# Recognizing a strand-and-loop surface on a Natrinema RiPP protein

A surface of strands and small loop residues poses an awkward chemical problem. Its exposed backbone groups and polar side chains are already satisfied by water, and a binder that covers them must replace those interactions while finding nonpolar surface to bury. The target here was such a surface on a CGCGG family rSAM-modified RiPP protein from an unclassified Natrinema, and the binder was a 79-residue minibinder. All structures and binding effects came from computation rather than experiment.

Target sequence, possibly a single domain of the protein: MTQDVSGVEPVTRSQHDASWSANLEGPEHAADRDLLLEQAKDAIDATADGFHVNLVTHGDHGHPETYLWDELEAAFDGIRLEYVDRCGCGGHVTRVHVGGE

Starting binder: NLYKLKMKKKIDKFIKKLRKYYIPANVDMFEYMFLKLYEKWEKGEISDKEFKEKLLKDYRIMNPDDEDLLKEFIKILNQ

Predicted starting complex, target first:
């Protein structure tokens, strides 16, 4: 569900100099896969070299390998993706290691 | 359900403790997962066992390294 001006909160408001988790399993992400992809990229952009971000994606889009990973690898050099698990809440967890791998 | 409410209070207190050890974004994500599961549990959509197993799984996905905190959390879930 998308708001008229934006109404959608950004995935993060800060640069992360430590490993963290990004919430991409809200109702707005279920309703709008392009938003999910955009915010996945924003989360990676906000993650410092040598750290990772766990992308917790809404389960309605299925396994992120099918729609997300190629897009992320195309957008970023020097990342490493791993599938962590399906979370108990119903989403999927992709761990993105940024730089230095 | 008084048991579920008591469990929520214990987990809320534990989450408050986690904020002293981990960055806010990680704890906020775990709290989001917890509240989603708790709602299903309170409504009877998942069993006690399912709630505890899924919540522990979500805790481990957050990638905690502290063995004492993990043991403490497991102890809370087993009450």
């Amino acid at each position: 569900m998308t708001q008229d001006v934006s109404g959608v909160e950004p995935v993060t408001r800060s640069q992360h100099d430590a490993s963290w988790s990004a919430n991409l399993e809200g109702p707005e992400h279920a309703a709008d896969r392009d938003l999910l992809l955009e915010q996945a990229k924003d989360a990676i952009d906000a993650t410092a070299d040598g750290f990772h971000v766990n992308l917790v994606t809404h389960g309605d889009h299925g396994h992120p390998e099918t729609y997300l990973w190629d897009e992320l690898e195309a957008a970023f050099d020097g990342i490493r993706l791993e599938y962590v698990d399906r979370c108990g809440c119903g989403g999927h967890v992709t761990r993105v290691h940024v730089g230095g791998e | 359900n008084l048991y579920k409410l008591k469990m929520k209070k214990k987990i809320d207190k534990f989450i408050k403790k986690l904020r002293k050890y981990y960055i806010p974004a990680n704890v906020d994500m775990f709290e989001y997962m917890f509240l989603k599961l708790y709602e299903k549990w309170e409504k009877g959509e998942i069993s006690d066992k399912e709630f505890k197993e899924k919540l522990l799984k979500d805790y481990r996905i957050m990638n905690p390294d502290d063995e004492d905190l993990l043991k403490e959390f497991i102890k809370i879930l087993n009450q």

In the starting model, binder I23, A25 and N26 gathered around target W20. Along the binder's second helix, M29, Y32, M33 and L37 lay across the target's strands and loops, and K36 paired with target E25. From the third helix, K54, K57, D58 and I61 met the target's D85 to C89 stretch and nearby V93. Each design made one swap in the current lead, initially this starting binder, and only improvements were carried forward.

## 1. K57Y

With K57Y introduced, the predicted affinity of the binder for the target fell. The lysine, in helix 3, had lain against target D85, formed a salt bridge with it and hydrogen-bonded to the backbone of target R86. The variant could not be placed reliably on the target, so the inference that a neutral ring failed to replace these interactions rested on the old contacts.

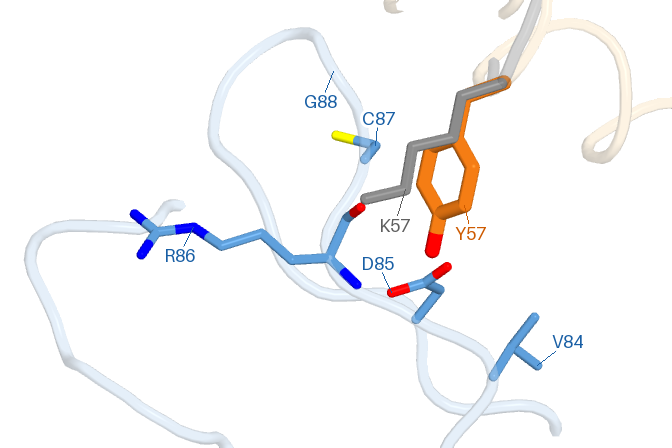
K57Y, laid onto the earlier design's pose near target D85 and R86, with the old side chain gray, the new one orange and target residues blue. Here and below, any dashes link polar atoms that lie close in one sampled model; a bond that most other predictions lack is treated as absent in the text.

## 2. K57R

K57R, applied to the same binder, yielded a looser predicted binder, with no dependable bound geometry. Arginine kept the positive charge, so charge alone was apparently insufficient. Lysine's compact ammonium group may have fitted between target D85 and the R86 backbone better than a broad, flat guanidinium.

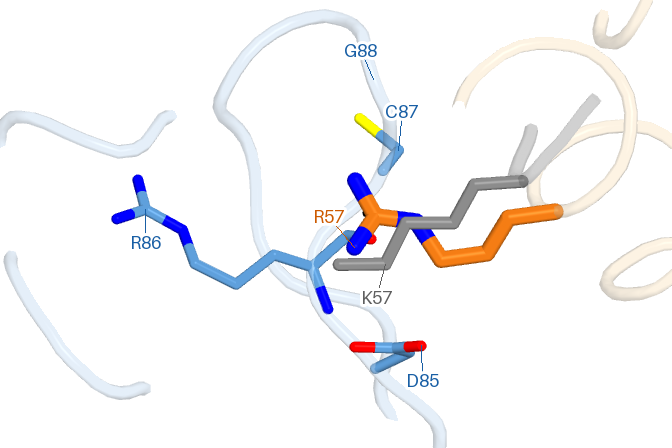
K57R beside target D85, R86, C87 and G88.

## 3. I61V

The binder was next modified through I61V, and its computed affinity held about steady. The isoleucine in helix 3 had rested against target C87 and V93. Valine instead showed a backbone hydrogen bond to target S21, while binder A25 lost contact with target W20. The smaller branched side chain seemed adequate, perhaps because the new bond offset lost packing, but the swap was not kept.

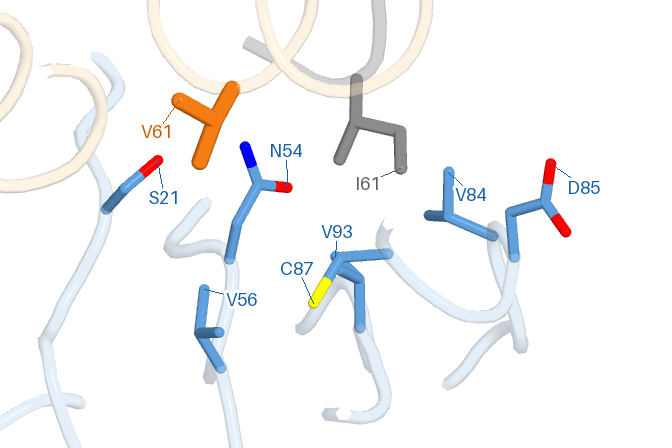
I61V among target residues including S21, C87 and V93.

## 4. K57Q

With K57Q in place, modelled affinity dropped, and the binder's placement became uncertain. Glutamine could in principle donate a hydrogen bond to the target R86 backbone, but could not form a salt bridge with target D85. Together, the swaps here suggested that lysine's charge and shape both mattered.

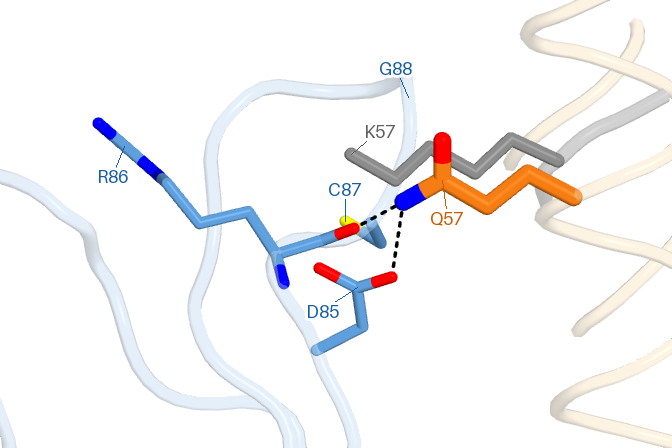
K57Q near target D85 through G88.

## 5. K40R

K40R yielded a binder predicted to be roughly equivalent to the current lead, and was not retained. The lysine in helix 2 had only grazed target C89. Arginine formed a hydrogen bond to the target G88 backbone, but binder D58 lost its packing against target C87, and the gain and loss may have cancelled.

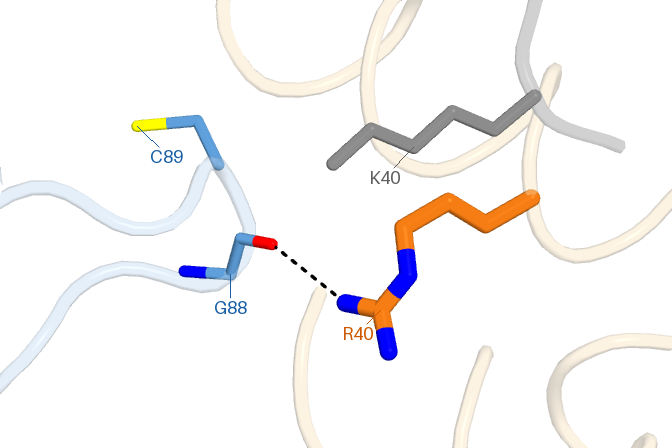
K40R beside target G88 and C89.

## 6. D58L

The next modification was D58L, and predicted affinity fell sharply. The aspartate in helix 3 had nestled against target C87 and G88, hydrogen-bonding to the backbone of G88 and C89. A carboxylate suits a loop's exposed amide groups, whereas leucine would cover them without offering a partner. That was the likely penalty, although no trustworthy complex emerged to show it.

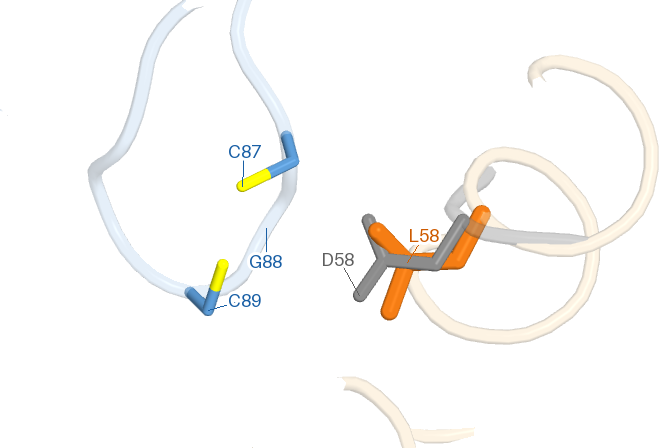
D58L at target C87, G88 and C89.

## 7. Y32R

With Y32R introduced, computed affinity declined. The tyrosine in helix 2 had lain across target N23 and E25. Although arginine might have paired with that glutamate, the variant had no well-defined binding mode. The ring's broad face was probably worth more than another charge near target E25, which binder K36 already engaged.

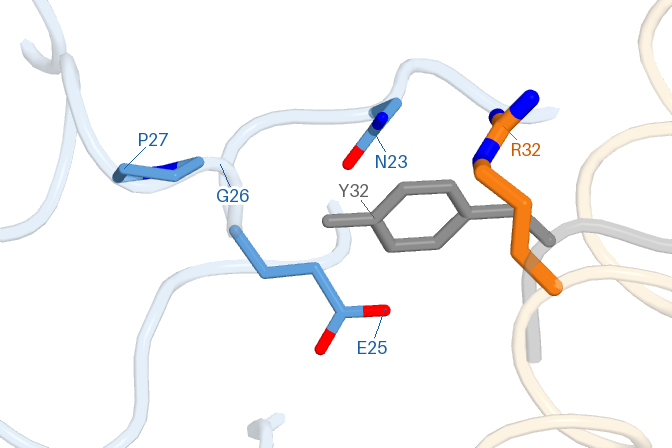
Y32R near target N23, E25, G26 and P27.

## 8. D58S

D58S, applied to the current lead, gave a binder expected to hold the target more loosely. Its position on the target was unresolved. Serine's short, neutral hydroxyl presumably made a poor substitute for the carboxylate at the target G88 and C89 backbone, though its polarity may explain why it cost less than leucine.

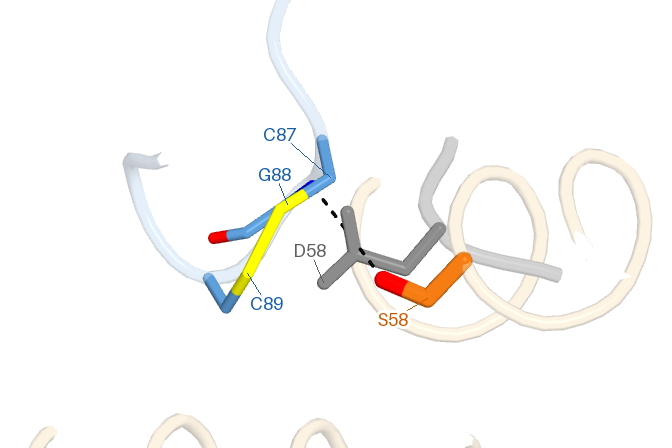
D58S beside target C87 through C89.

## 9. I61A

The binder was altered through I61A, and its modelled affinity fell steeply, leaving no reliable picture of the complex. Alanine's methyl group offered little to replace isoleucine's contact with target C87 and V93. Since valine had been tolerated, the position appeared to need a minimum of nonpolar bulk.

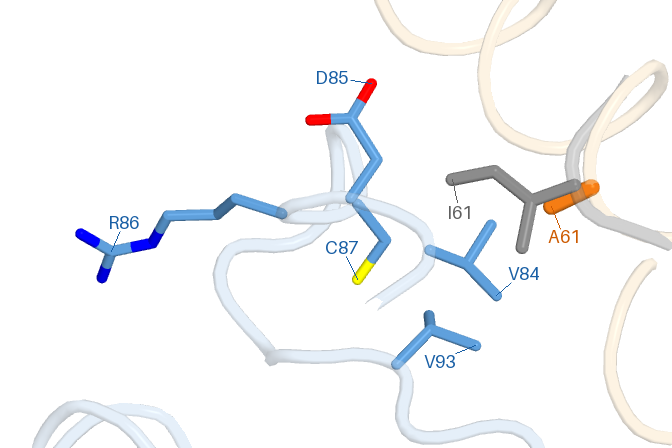
I61A, laid onto the earlier design's pose near target D85, C87 and V93.

## 10. Y22L

With Y22L introduced, predicted affinity rose, and this design became the current lead. Neither tyrosine nor leucine at this binder loop position made lasting contact with the target, so the contacts did not explain the gain. An effect on the loop's own conformation was one possibility.

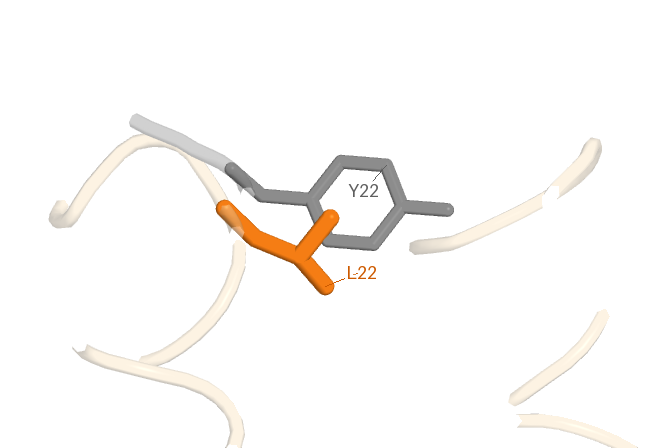
Y22L in the binder, with no target residue close enough to be drawn.

## 11. D58E

D58E, applied to the Y22L lead, yielded a far looser binder in the prediction. In that lead, the aspartate touched target C87 and hydrogen-bonded to the target G88 backbone. The variant could not be positioned with confidence. Glutamate preserved the charge but added a methylene, which probably carried the carboxylate out of register with the loop.

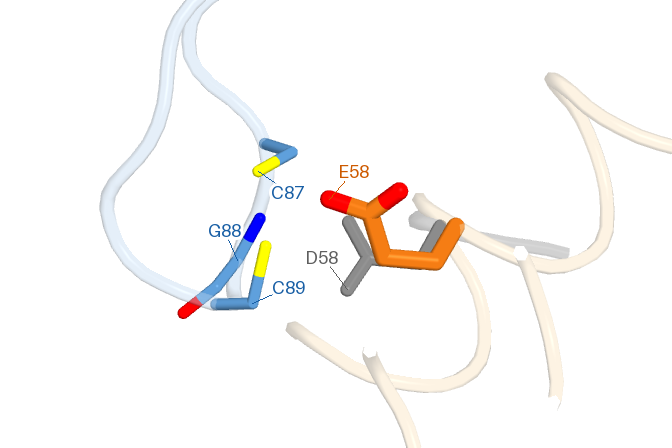
D58E, laid onto the earlier design's pose beside target C87, G88 and C89.

## 12. M62F

The next change was M62F, in helix 3, and computed affinity fell. Methionine had sat against target S21, whereas phenylalanine only brushed target S21 and N54. The rigid ring seemed less able than the flexible thioether chain to follow this surface.

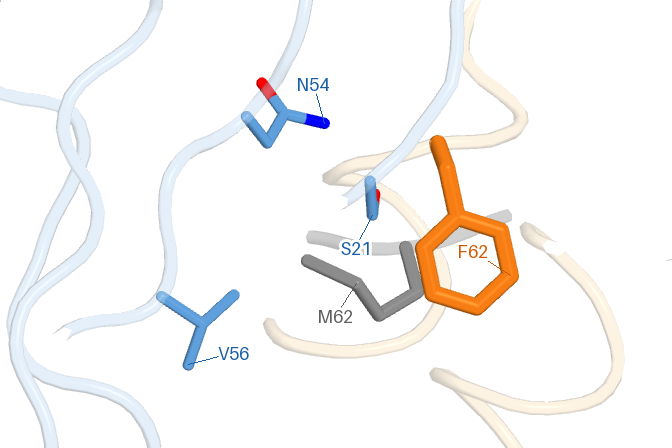
M62F near target S21, N54 and V56.

## 13. I61A in the Y22L lead

With I61A introduced alongside Y22L, predicted affinity again fell sharply, and the bound arrangement was again uncertain. Isoleucine had still been in contact with target C87 and V93, so the loop swap had apparently not relieved the need for bulk there.

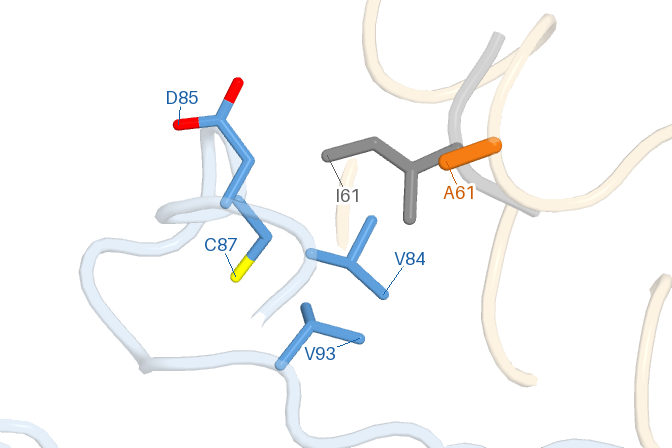
I61A among target V84, D85, C87 and V93.

## 14. N26M

N26M gave a binder computed to be about equal to the current lead, and was not adopted. The asparagine in helix 2 had touched target W20 and hydrogen-bonded to the backbone and side chain of target S21. Methionine kept only the tryptophan contact, while binder M62 gained contacts with target V56 and V93. Added nonpolar packing may have paid for the lost hydrogen bonds.

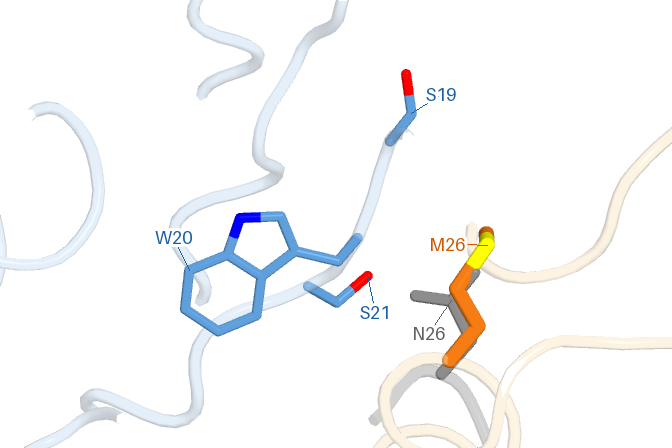
N26M beside target S19, W20 and S21.

## 15. M33Q

The binder was then modified through M33Q, and its predicted affinity rose, so the swap joined Y22L in the current lead. The methionine in helix 2 had touched target V56, C87 and C89. Glutamine retained only C89, while binder M62 came into contact with target V56. A polar amide may have suited the edge of the loop while M62 took over the nonpolar patch.

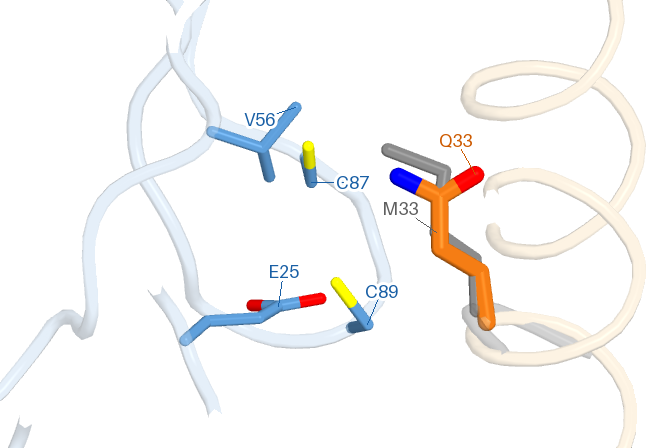
M33Q among target E25, V56, C87 and C89.

## 16. I61E

With I61E introduced into this new lead, modelled affinity dropped heavily. Isoleucine had rested on target V93, and the variant gave no credible bound structure. Pressing a carboxylate against valine would carry a desolvation cost, and nearby target D85 may have added repulsion.

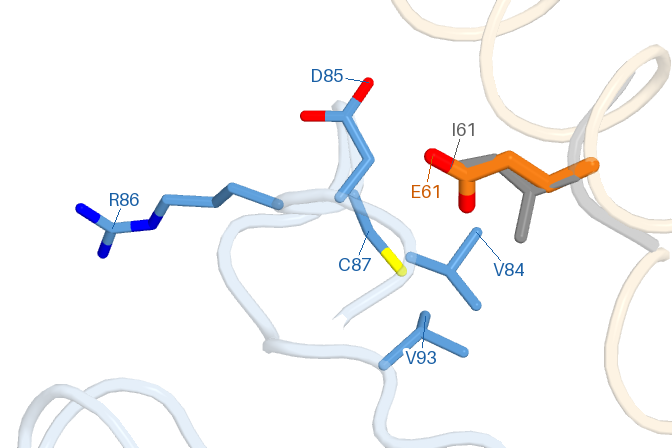
I61E, laid onto the earlier design's pose near target D85, C87 and V93.

## 17. L37A

L37A, applied to the same lead, yielded a much weaker predicted binder whose placement was unsettled. The leucine in helix 2 had covered target G88 and C89. Because glycine has no side chain to extend toward a partner, the binder probably had to supply the reach, and alanine fell short.

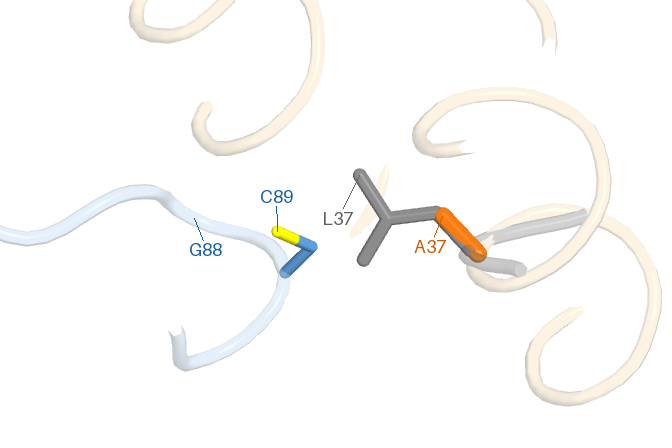
L37A, laid onto the earlier design's pose beside target G88 and C89.

## 18. I23E

The binder was modified through I23E, and its computed affinity rose, making this design the current lead. The loop isoleucine had only skimmed target A18 and S19, whereas glutamate lay against target W20. Its methylenes may have met the indole while the carboxylate stayed solvated. Binder K57 lost its packing against target D85 but kept the salt bridge.

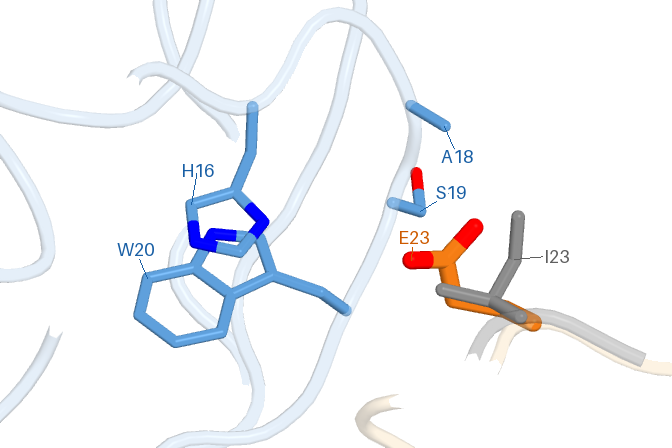
I23E near target H16, A18, S19 and W20.

## What the target wanted from a binder

The best design overall carried Y22L, I23E and M33Q, and was predicted to bind far better than the starting binder.

Final binder: NLYKLKMKKKIDKFIKKLRKYLEPANVDMFEYQFLKLYEKWEKGEISDKEFKEKLLKDYRIMNPDDEDLLKEFIKILNQ

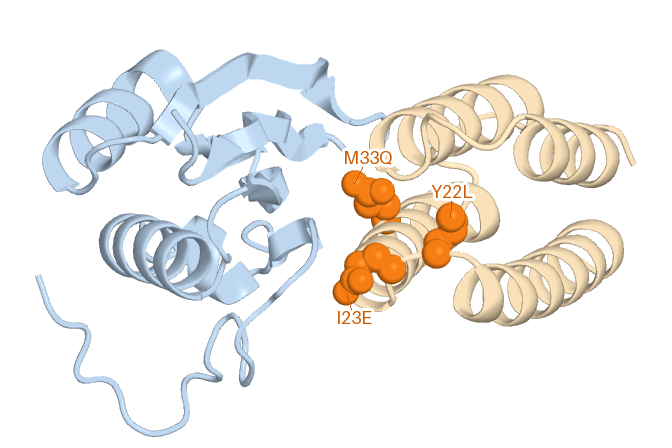
The whole final complex, with the target pale blue, the binder pale orange and the side chains that differ from the start as orange spheres.

The predictions favored a closely fitted grip on the target's D85 to C89 stretch. Binder position 57 called for lysine to reach target D85 and the R86 backbone, and position 58 for aspartate to bond with the backbone of target G88 and C89. Around these polar anchors, the models preferred leucine at binder position 37, isoleucine or valine at 61, tyrosine over arginine at 32, and methionine over phenylalanine at 62.

The predicted gains came from binder positions outside those anchors: glutamine at 33 beside target C89, glutamate at 23 against target W20, and leucine at 22 without any steady contact. Binder positions 26 and 40 tolerated the alternatives tried. The predictions argued against trimming binder L37 or I61 to alanine, placing a carboxylate at 61 or a hydrocarbon at 58, and assuming that a swap at 57 or 58 was safe because it conserved charge.